Engineer: The target is a DUF982 domain-containing protein from Xanthobacteraceae: MSERWDMNLSEPVSFHKDGEARTLRTLDDARGLLSAHEPSEGDRELCQAAVTTVTKAASSGQPSDREMATEQMRILLRSLGWI

The starting nanobody, numbered sequentially along its chain, is: EVQLVESGGGLVQPGGSLRLSCAASGSISGAFLLAWYRQAPGKGRELVAGILRSGRTFYADSVKGRFTISRDNAKNTLYLQMNSLRPEDTAVYYCAFQEFDESLGDFQRYWGQGTLVTVSS

In silico complex, binder last:
């Protein structure tokens, strides 16, 4: 099965970074943010959890996996202070 | 499966304090994340505070400096100390326990039933 990076998160996730409003809409949006972010020791666990859940969602396409990925992204963004 | 039961909610005046407890039916010492969420009427459930297995804590900006998450692994209990309460803190508060299930290759989350906090004069 090919991975489904163009599928939506279970809902859009809005956040602020560097004074600019941004929104994650797809699994690919989440992947891009995770790829660009340099983890600190303080957020490494959350970054790894987000990668795990986003990757699982892209592989399975299942609504429950996309819900978990979406929530894991919110948890990470909250820990960074971006939401 | 882990069962979670919140307690400590109630009616409090602005500026007051409450301490929420979340009793777990099993060990919480290995949890990836223990967290408090809240849901105000007509709104979605939002993450308020979290504590990771490493002990690192984090908070929503709206509660930072006023709320403190902590845990007692011996009692399998998660706490939320809420100080300087405001009317906008009014919500049902839920505890959550998240662990990684190696056999499923994914996270499992467990929720409590919620405890109501009302901040009103």
């Amino acid at each position: 099965m090919s991975e489904r990076w163009d599928m939506n998160l279970s809902e859009p996730v809005s956040f602020h970074k560097d004074g600019e409003a941004r929104t994650l809409r797809t699994l690919d949006d989440a992947r891009g943010l995770l790829s660009a972010h340099e983890p600190s020791e303080g957020d490494r666990e959350l970054c790894q959890a987000a990668v795990t859940t986003v990757t699982k969602a892209a592989s399975s396409g299942q609504p429950s996996d996309r819900e978990m990925a979406t929530e894991q992204m919110r948890i990470l963004l909250r820990s960074l202070g971006w939401i | 499966e882990v069962q979670l039961v919140e307690s400590g909610g109630g009616l409090v005046q602005p500026g007051g304090s409450l301490r929420l407890s979340c009793a777990a039916s099993g060990s919480i010492s290995g949890a990836f994340l223990l967290a408090w969420y809240r849901q105000a009427p007509g709104k979605g459930r939002e993450l308020v505070a979290g504590i990771l297995r490493s002990g690192r804590t984090f908070y929503a900006d709206s509660v930072k400096g006023r709320f403190t998450i902590s845990r007692d692994n011996a009692k399998n209990t998660l706490y939320l100390q809420m100080n300087s309460l405001r009317p906008e803190d009014t919500a049902v508060y839920y505890c959550a326990f998240q662990e990684f299930d190696e056999s499923l290759g994914d996270f499992q989350r467990y929720w409590g039933q919620g405890t109501l906090v009302t901040v009103s004069s």

Analyst: All structures and binding outcomes here come from computational prediction, with nothing measured in an experiment.

Engineer: The first round makes the replacement Asp106→Lys in the binder's CDR3. What happens?

Analyst: The variant is superior by the score and becomes the template, the best design so far, on which the next replacement is made. Asp106 rests against target Lys56 but lies near the like charge of target Asp65. Lysine keeps the packing and forms a salt bridge with Asp65, so turning repulsion into attraction probably helps.

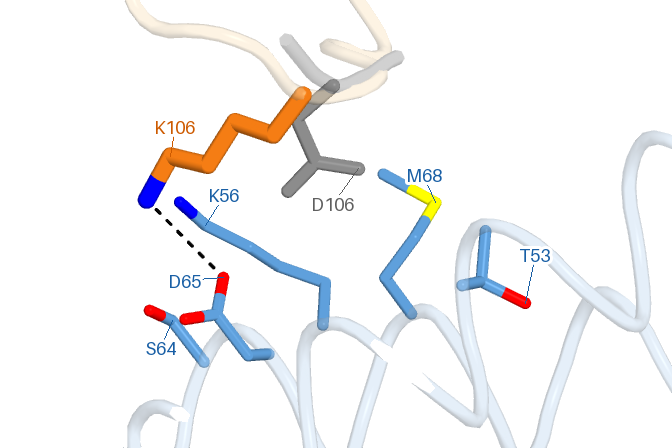
Asp106→Lys near target Lys56 and Asp65, with the old side chain gray, the new one orange and target residues blue. These views use one predicted model apiece and draw its polar contacts as dashes; the text follows the consensus of the predictions, so the two can differ.

Engineer: What about Leu33→Asn in CDR1?

Analyst: The predicted effect is strongly negative, so leucine stays. Leu33 packs against Ile75 on a target helix, whereas the asparagine variant cannot be placed reliably on the target. A polar amide is likely a poor partner for that hydrophobic side chain.

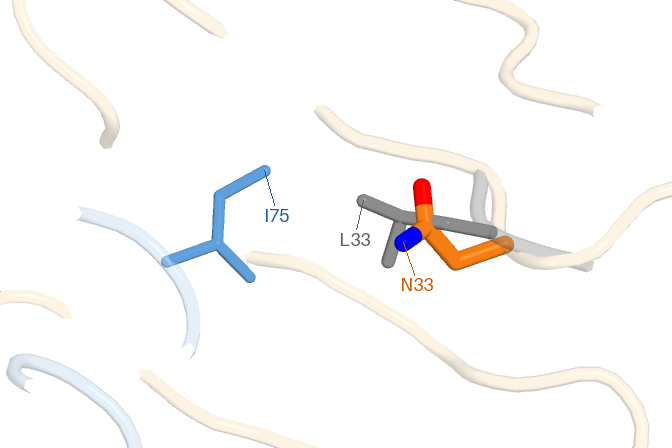
Leu33→Asn beside target Ile75, overlaid on the template's pose.

Engineer: The next round combines Ser54→Asp in CDR2 with Gly105→His and Phe107→Tyr in CDR3.

Analyst: That combination is inferior by the score and is dropped. Ser54 hydrogen-bonds to target Glu45, while aspartate, which may be repelled by that acid, only grazes target Gly42. Position 105 just brushes target Lys56 either way. Tyr107 keeps the phenylalanine's contacts with target Ala49, Thr52 and Thr53 but loses Met68. Binder Arg53 and Arg56 gain salt bridges, evidently without compensating, and no single replacement can be blamed.

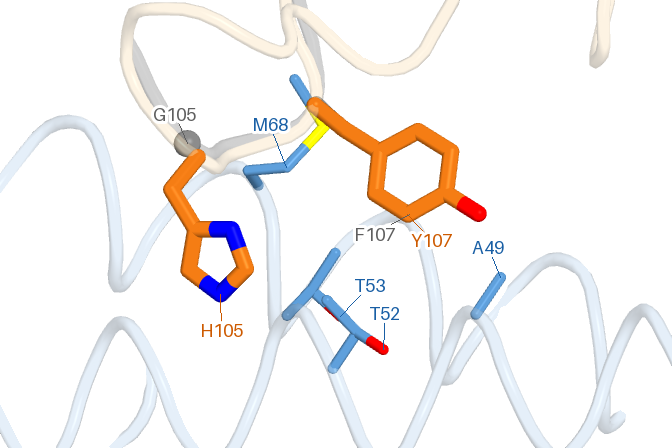
Phe107→Tyr and Gly105→His with target Ala49, Thr52, Thr53 and Met68.

Engineer: How does Ser54→Gly do alone?

Analyst: Its predicted effect is neutral, and the template is unchanged. Glycine gives up the hydrogen bond to target Glu45 and makes no lasting contact, while binder Ala60 picks up target Arg78. The serine's bond appears dispensable.

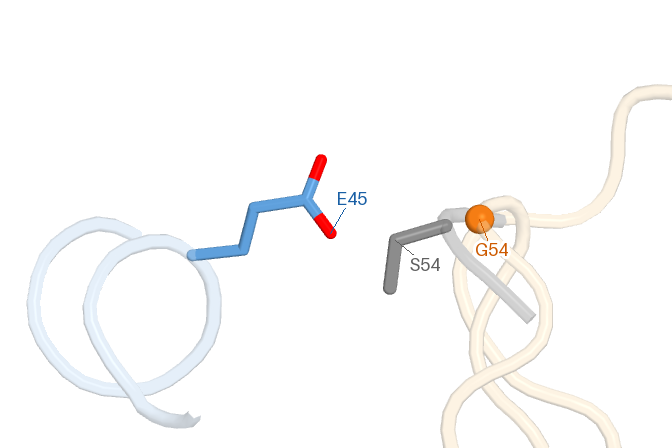
Ser54→Gly near target Glu45.

Engineer: And Gln98→Val in CDR3?

Analyst: By the score it is far inferior, and glutamine remains. Gln98 hydrogen-bonds to target Gln72. Valine is shorter and has no polar group to offer, which may explain why the model no longer settles on a binding arrangement.

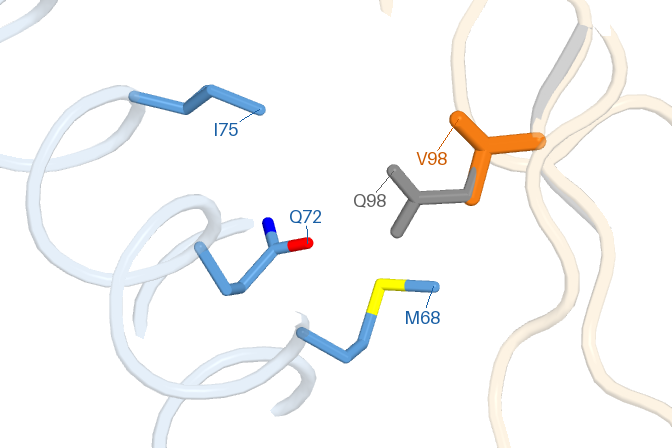
Gln98→Val overlaid on the template's pose, with target Met68, Gln72 and Ile75.

Engineer: What does Ser54→Arg do?

Analyst: It comes out about level by the score and is not adopted. Arginine lies against target Glu45 in place of the serine's hydrogen bond, but forms no salt bridge despite the opposite charge. Since glycine also serves, side-chain size seems to matter little here.

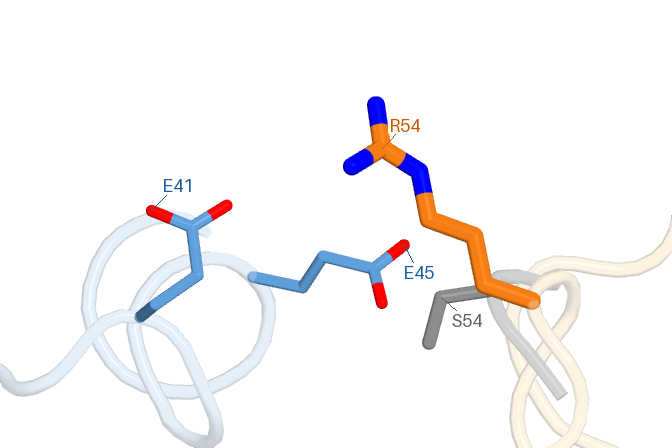
Ser54→Arg with target Glu41 and Glu45.

Engineer: Next is Arg56→Leu in the binder's CDR2.

Analyst: The predicted effect is negative, so the template keeps arginine. Arg56 packs against Gly42, in a target loop, and hydrogen-bonds to the backbone of both Gly42 and Ser79. Leucine retains only the packing, suggesting that a side chain able to donate hydrogen bonds is useful here.

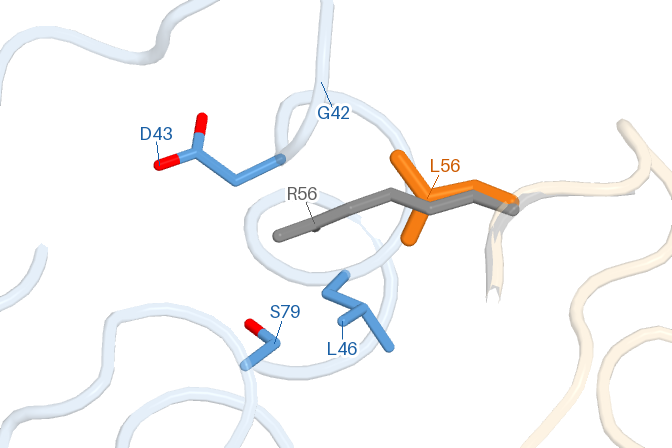
Arg56→Leu with target Gly42, Asp43, Leu46 and Ser79.

Engineer: How does Phe107→Ile in CDR3 compare?

Analyst: It is superior by the score and becomes the new template. Phenylalanine covers target Ala49, Thr52, Thr53 and Met68, while isoleucine packs only against Ala49. Elsewhere, binder Arg53 gains a salt bridge with target Glu45 and binder Phe58 regains packing on target Arg78, although Ser54 loses its bond to Glu45 and Arg56 lets go of Gly42. The local contacts do not explain the gain; perhaps the smaller hydrophobic side chain lets the binder sit differently.

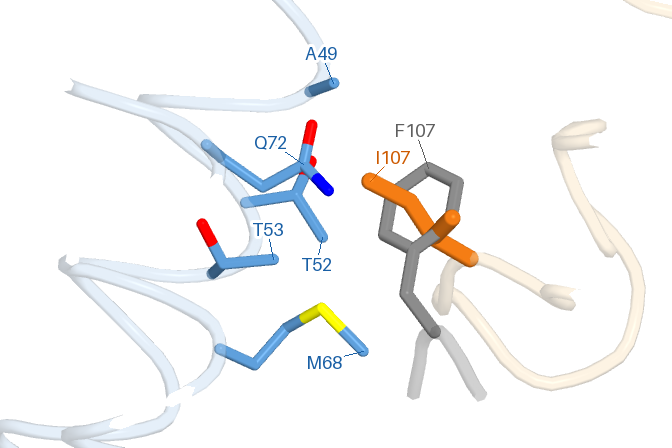
Phe107→Ile with target Ala49, Thr52, Thr53, Met68 and Gln72.

Engineer: Does Tyr59→Trp in CDR2 change anything?

Analyst: The predicted effect is negligible, and tyrosine stays. Either ring only skims target Arg78, so the larger one finds no extra surface to cover.

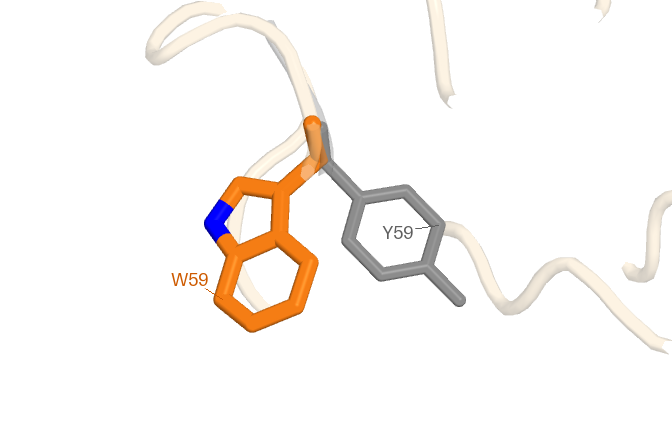
Tyr59→Trp, with no target residue near enough to draw.

Engineer: What about Arg56→Lys, Gln98→His and Ile107→Tyr together?

Analyst: Together they are inferior by the score, and none is kept. Binder Lys56 touches target Gly42 but lacks the arginine's bond to the Ser79 backbone. His98 preserves the hydrogen bond to target Gln72, and Tyr107 extends from Ala49 onto target Thr52 and Thr53. Meanwhile, binder Phe32 and Phe100 lose target Glu45, and binder Asp61 loses its salt bridge with target Arg78. Tyr107 has now appeared in two losing combinations, which makes it a suspect without isolating it.

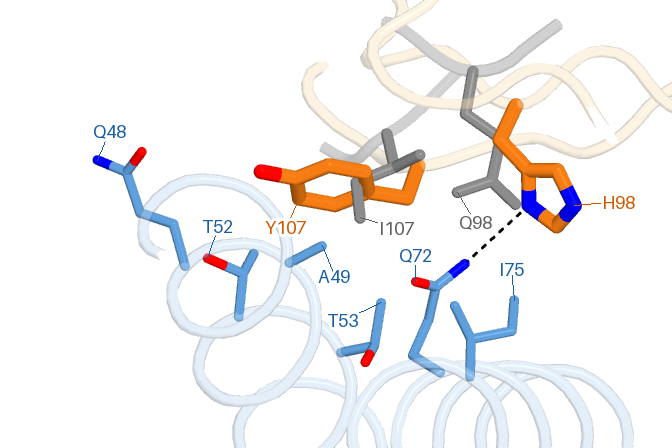
Ile107→Tyr and Gln98→His with target Ala49, Thr52, Thr53 and Gln72.

Engineer: The following round has Leu33→Glu, Arg53→Tyr in CDR2, and Ile107→Val.

Analyst: Here the predicted effect is strongly negative, and the template stands. No dependable pose emerges, so only the old contacts can guide us. Glutamate puts a charge where leucine meets target Ile75, tyrosine cannot reproduce the salt bridge to target Glu45, and valine shortens the side chain facing target Ala49. The loss of Leu33 fits the asparagine result, though all three could contribute.

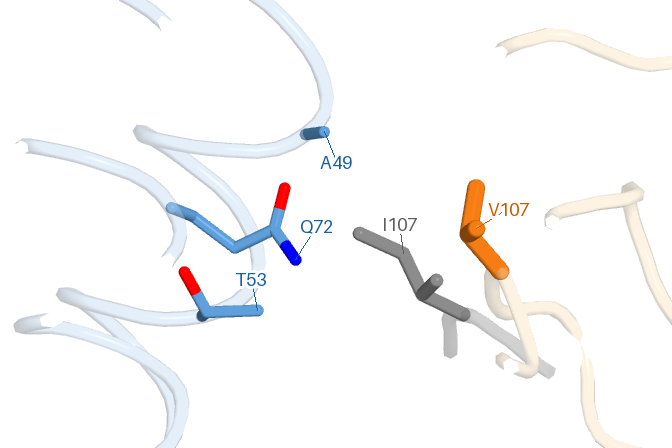
Ile107→Val overlaid on the template's pose, with target Ala49, Thr53 and Gln72.

Engineer: And Phe32→Leu in CDR1, with Tyr59→Gln and Gln98→Thr?

Analyst: This variant is far inferior by the score and is set aside. Its placement on the target is uncertain. In the template, Phe32 spreads across target Glu45, Leu46 and Ala49, Gln98 bonds to target Gln72, and Tyr59 hardly reaches the target. Leucine may cover too little, and threonine, though polar, may be too short, but their effects cannot be separated.

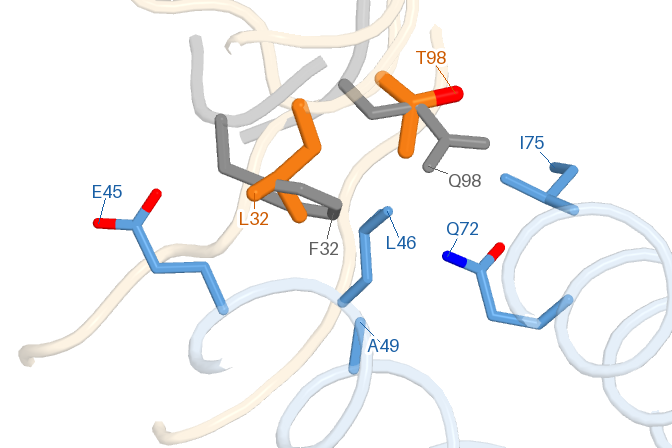
Phe32→Leu and Gln98→Thr with target Glu45, Leu46, Ala49, Gln72 and Ile75.

Engineer: What does Arg56→Lys do by itself?

Analyst: The score is essentially unchanged, so arginine stays in the template. Lysine makes the same hydrogen bond to the backbone of target Ser79. Set beside the leucine result, this suggests that either long, positively charged donor will do.

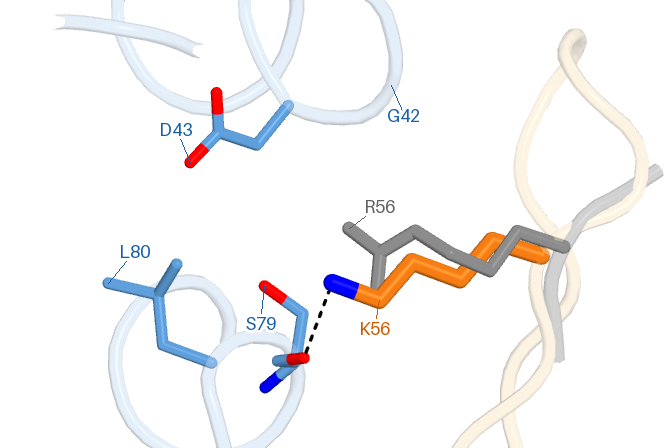
Arg56→Lys with target Gly42, Asp43, Ser79 and Leu80.

Engineer: Now take Phe32→Asn, with Phe100→Asp and Gly105→Lys in CDR3.

Analyst: Their predicted effect is strongly negative, and they are discarded. Asn32 keeps target Glu45 but loses Leu46 and Ala49. Phe100 packs against target Glu45, Gln48 and Ala49, whereas aspartate only grazes the last two. Position 105 stays marginal, near target Thr52. Replacing two rings with small polar groups probably strips the cover from this helix, and the acid may also be unwelcome near Glu45.

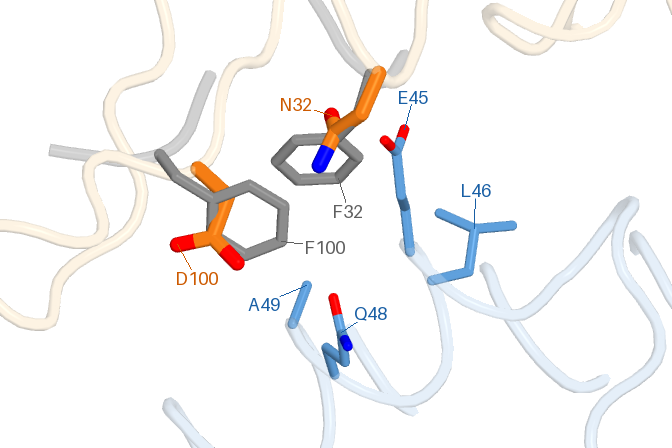
Phe32→Asn and Phe100→Asp with target Glu45, Leu46, Gln48 and Ala49.

Engineer: How about three CDR2 replacements, Arg53→Trp, Phe58→Leu and Tyr59→His?

Analyst: By the score, the result is far inferior to the template, which is retained. The model finds no convincing way to seat this variant. Tryptophan lacks the charge that pairs Arg53 with target Glu45, and leucine lacks the flat ring that Phe58 lays against target Arg78 and Ser79. Either loss seems a likelier cause than the change at peripheral position 59.

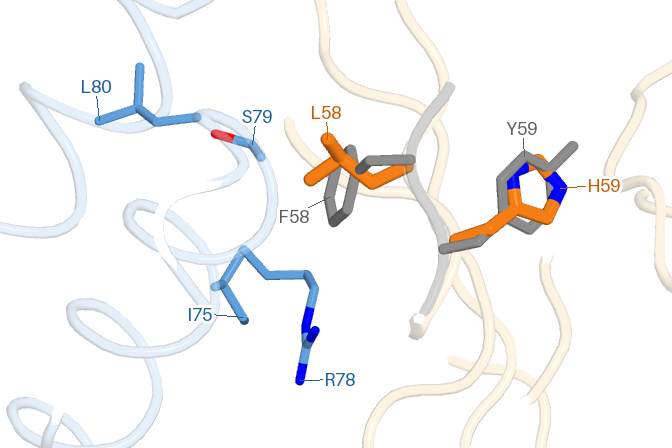
Phe58→Leu and Tyr59→His overlaid on the template's pose, with target Ile75, Arg78 and Ser79.

Engineer: And Phe58→His and Tyr59→Asn, plus Arg109→Val in CDR3?

Analyst: The predicted effect is again strongly negative, so nothing carries forward. With the pose unresolved, the new contacts are unknown. Histidine offers a smaller, more polar ring to target Arg78 and Ser79, and valine may not reach target Met68, which Arg109 packs against. Both variants lacking Phe58 fare badly, though each carries other replacements.

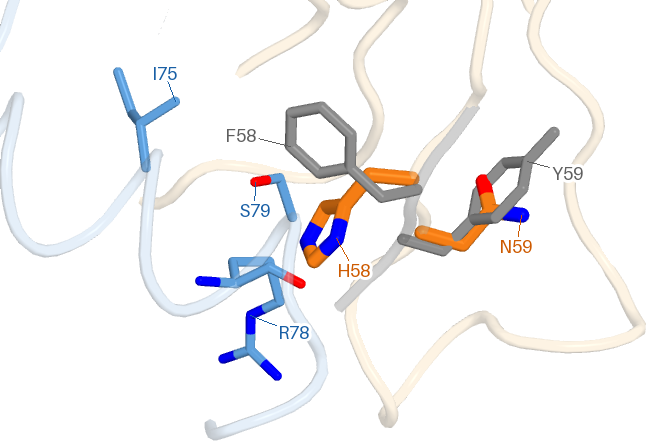
Phe58→His and Tyr59→Asn overlaid on the template's pose, with target Ile75, Arg78 and Ser79.

Engineer: What happens with Tyr59→Ser alone?

Analyst: It roughly ties with the template by the score and is not taken up. Serine, like tyrosine, makes only glancing contact with target Arg78. Tolerance of both serine and tryptophan suggests that position 59 contributes little to the earlier combined losses.

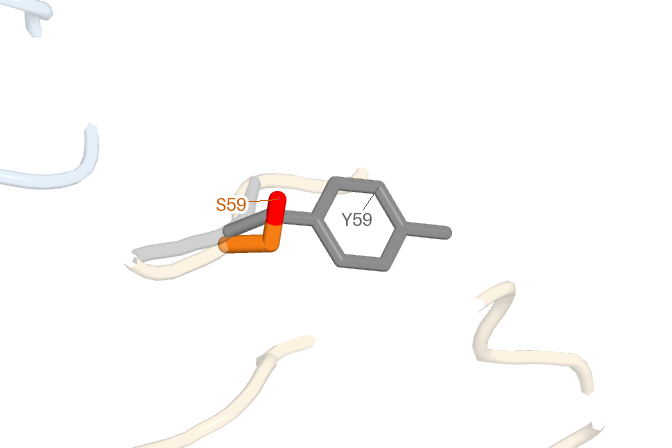
Tyr59→Ser, with no target residue close enough to show.

Engineer: The next round joins Leu34→Lys in CDR1 with Arg56→Lys and Lys106→Asp.

Analyst: The predicted effect is positive, and all three enter the template. Position 34 has no persistent target contact before or after, and binder Lys56 keeps the bond to the target's Ser79 backbone. Lys106, which by now only brushes target Thr52, reverts to an aspartate that packs against target Lys56 and forms a salt bridge with it. Binder Ile107 also gains target Thr53, Met68 and Gln72. Those contacts could explain the gain, but no one replacement can be credited. Given the first round, the preferred charge at 106 seems to depend on how the loop sits.

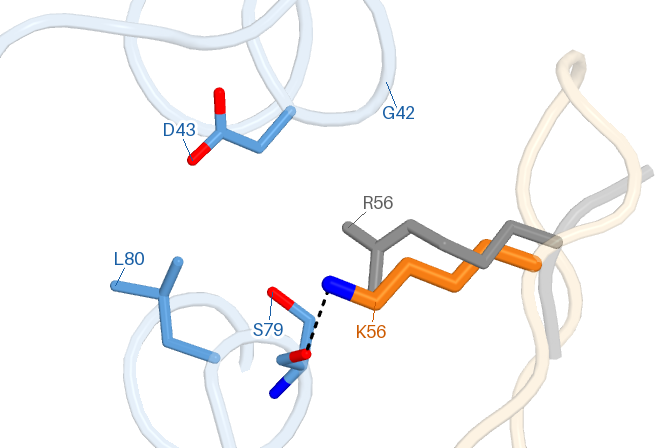
Arg56→Lys with target Gly42, Asp43, Ser79 and Leu80.

Engineer: What about Leu52→Tyr in CDR2?

Analyst: That replacement is far inferior by the score, and leucine is kept. Leu52 packs against target Leu46. Tyrosine keeps that contact and adds target Gly42, and binder Tyr37 gains packing on target Glu71, but the salt bridge from binder Asp61 to target Arg78 disappears. The bulkier ring may push the binder out of position, although the contacts hardly account for so large a drop.

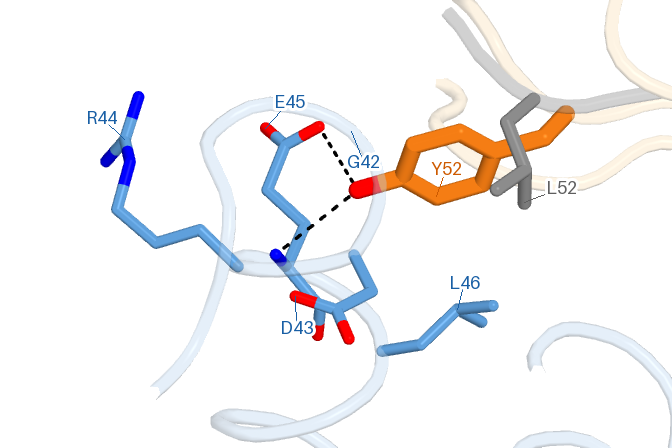
Leu52→Tyr with target Gly42, Glu45 and Leu46.

Engineer: Which design is best overall?

Analyst: The one from round eighteen, which differs from the start by Leu34→Lys, Arg56→Lys and Phe107→Ile. It is far superior to the start by the score, and its interface is predicted with confidence: EVQLVESGGGLVQPGGSLRLSCAASGSISGAFLKAWYRQAPGKGRELVAGILRSGKTFYADSVKGRFTISRDNAKNTLYLQMNSLRPEDTAVYYCAFQEFDESLGDIQRYWGQGTLVTVSS

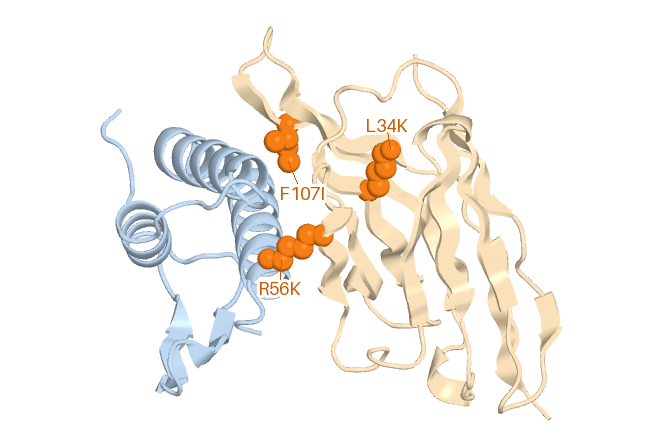
The whole final complex, with the target pale blue, the binder pale orange and side chains that differ from the start as orange spheres.

Engineer: So what does this target want from a binder?

Analyst: The predictions favor hydrophobic cover on two helical stretches. On one, binder Phe32, Leu52 and Phe100 together cover target Glu45, Leu46, Gln48 and Ala49. On the other, binder Leu33 and Phe58 meet target Ile75, with Phe58 extending to Arg78 and Ser79. Binder Ile107 spans both, from Ala49 to Met68, and is preferred to phenylalanine. The case for the rings at 32, 58 and 100 rests on combined replacements.

Among polar contacts, the predictions favor a side chain at binder position 98 that can hydrogen-bond to target Gln72, and lysine or arginine at 56 for the target's Ser79 backbone. The best model also pairs binder Arg53 with target Glu45, Asp61 with Arg78, Asp106 with Lys56, and both Tyr37 and Arg109 with Glu71. The best charge at 106 appears to depend on context, while 54 and 59 tolerate very different sizes.

The predictions argue against polar residues at binder position 33, valine at 98, leucine at 56 and tyrosine at 52, and less certainly against tyrosine at 107. A side chain that touches more of this target does not necessarily improve predicted binding.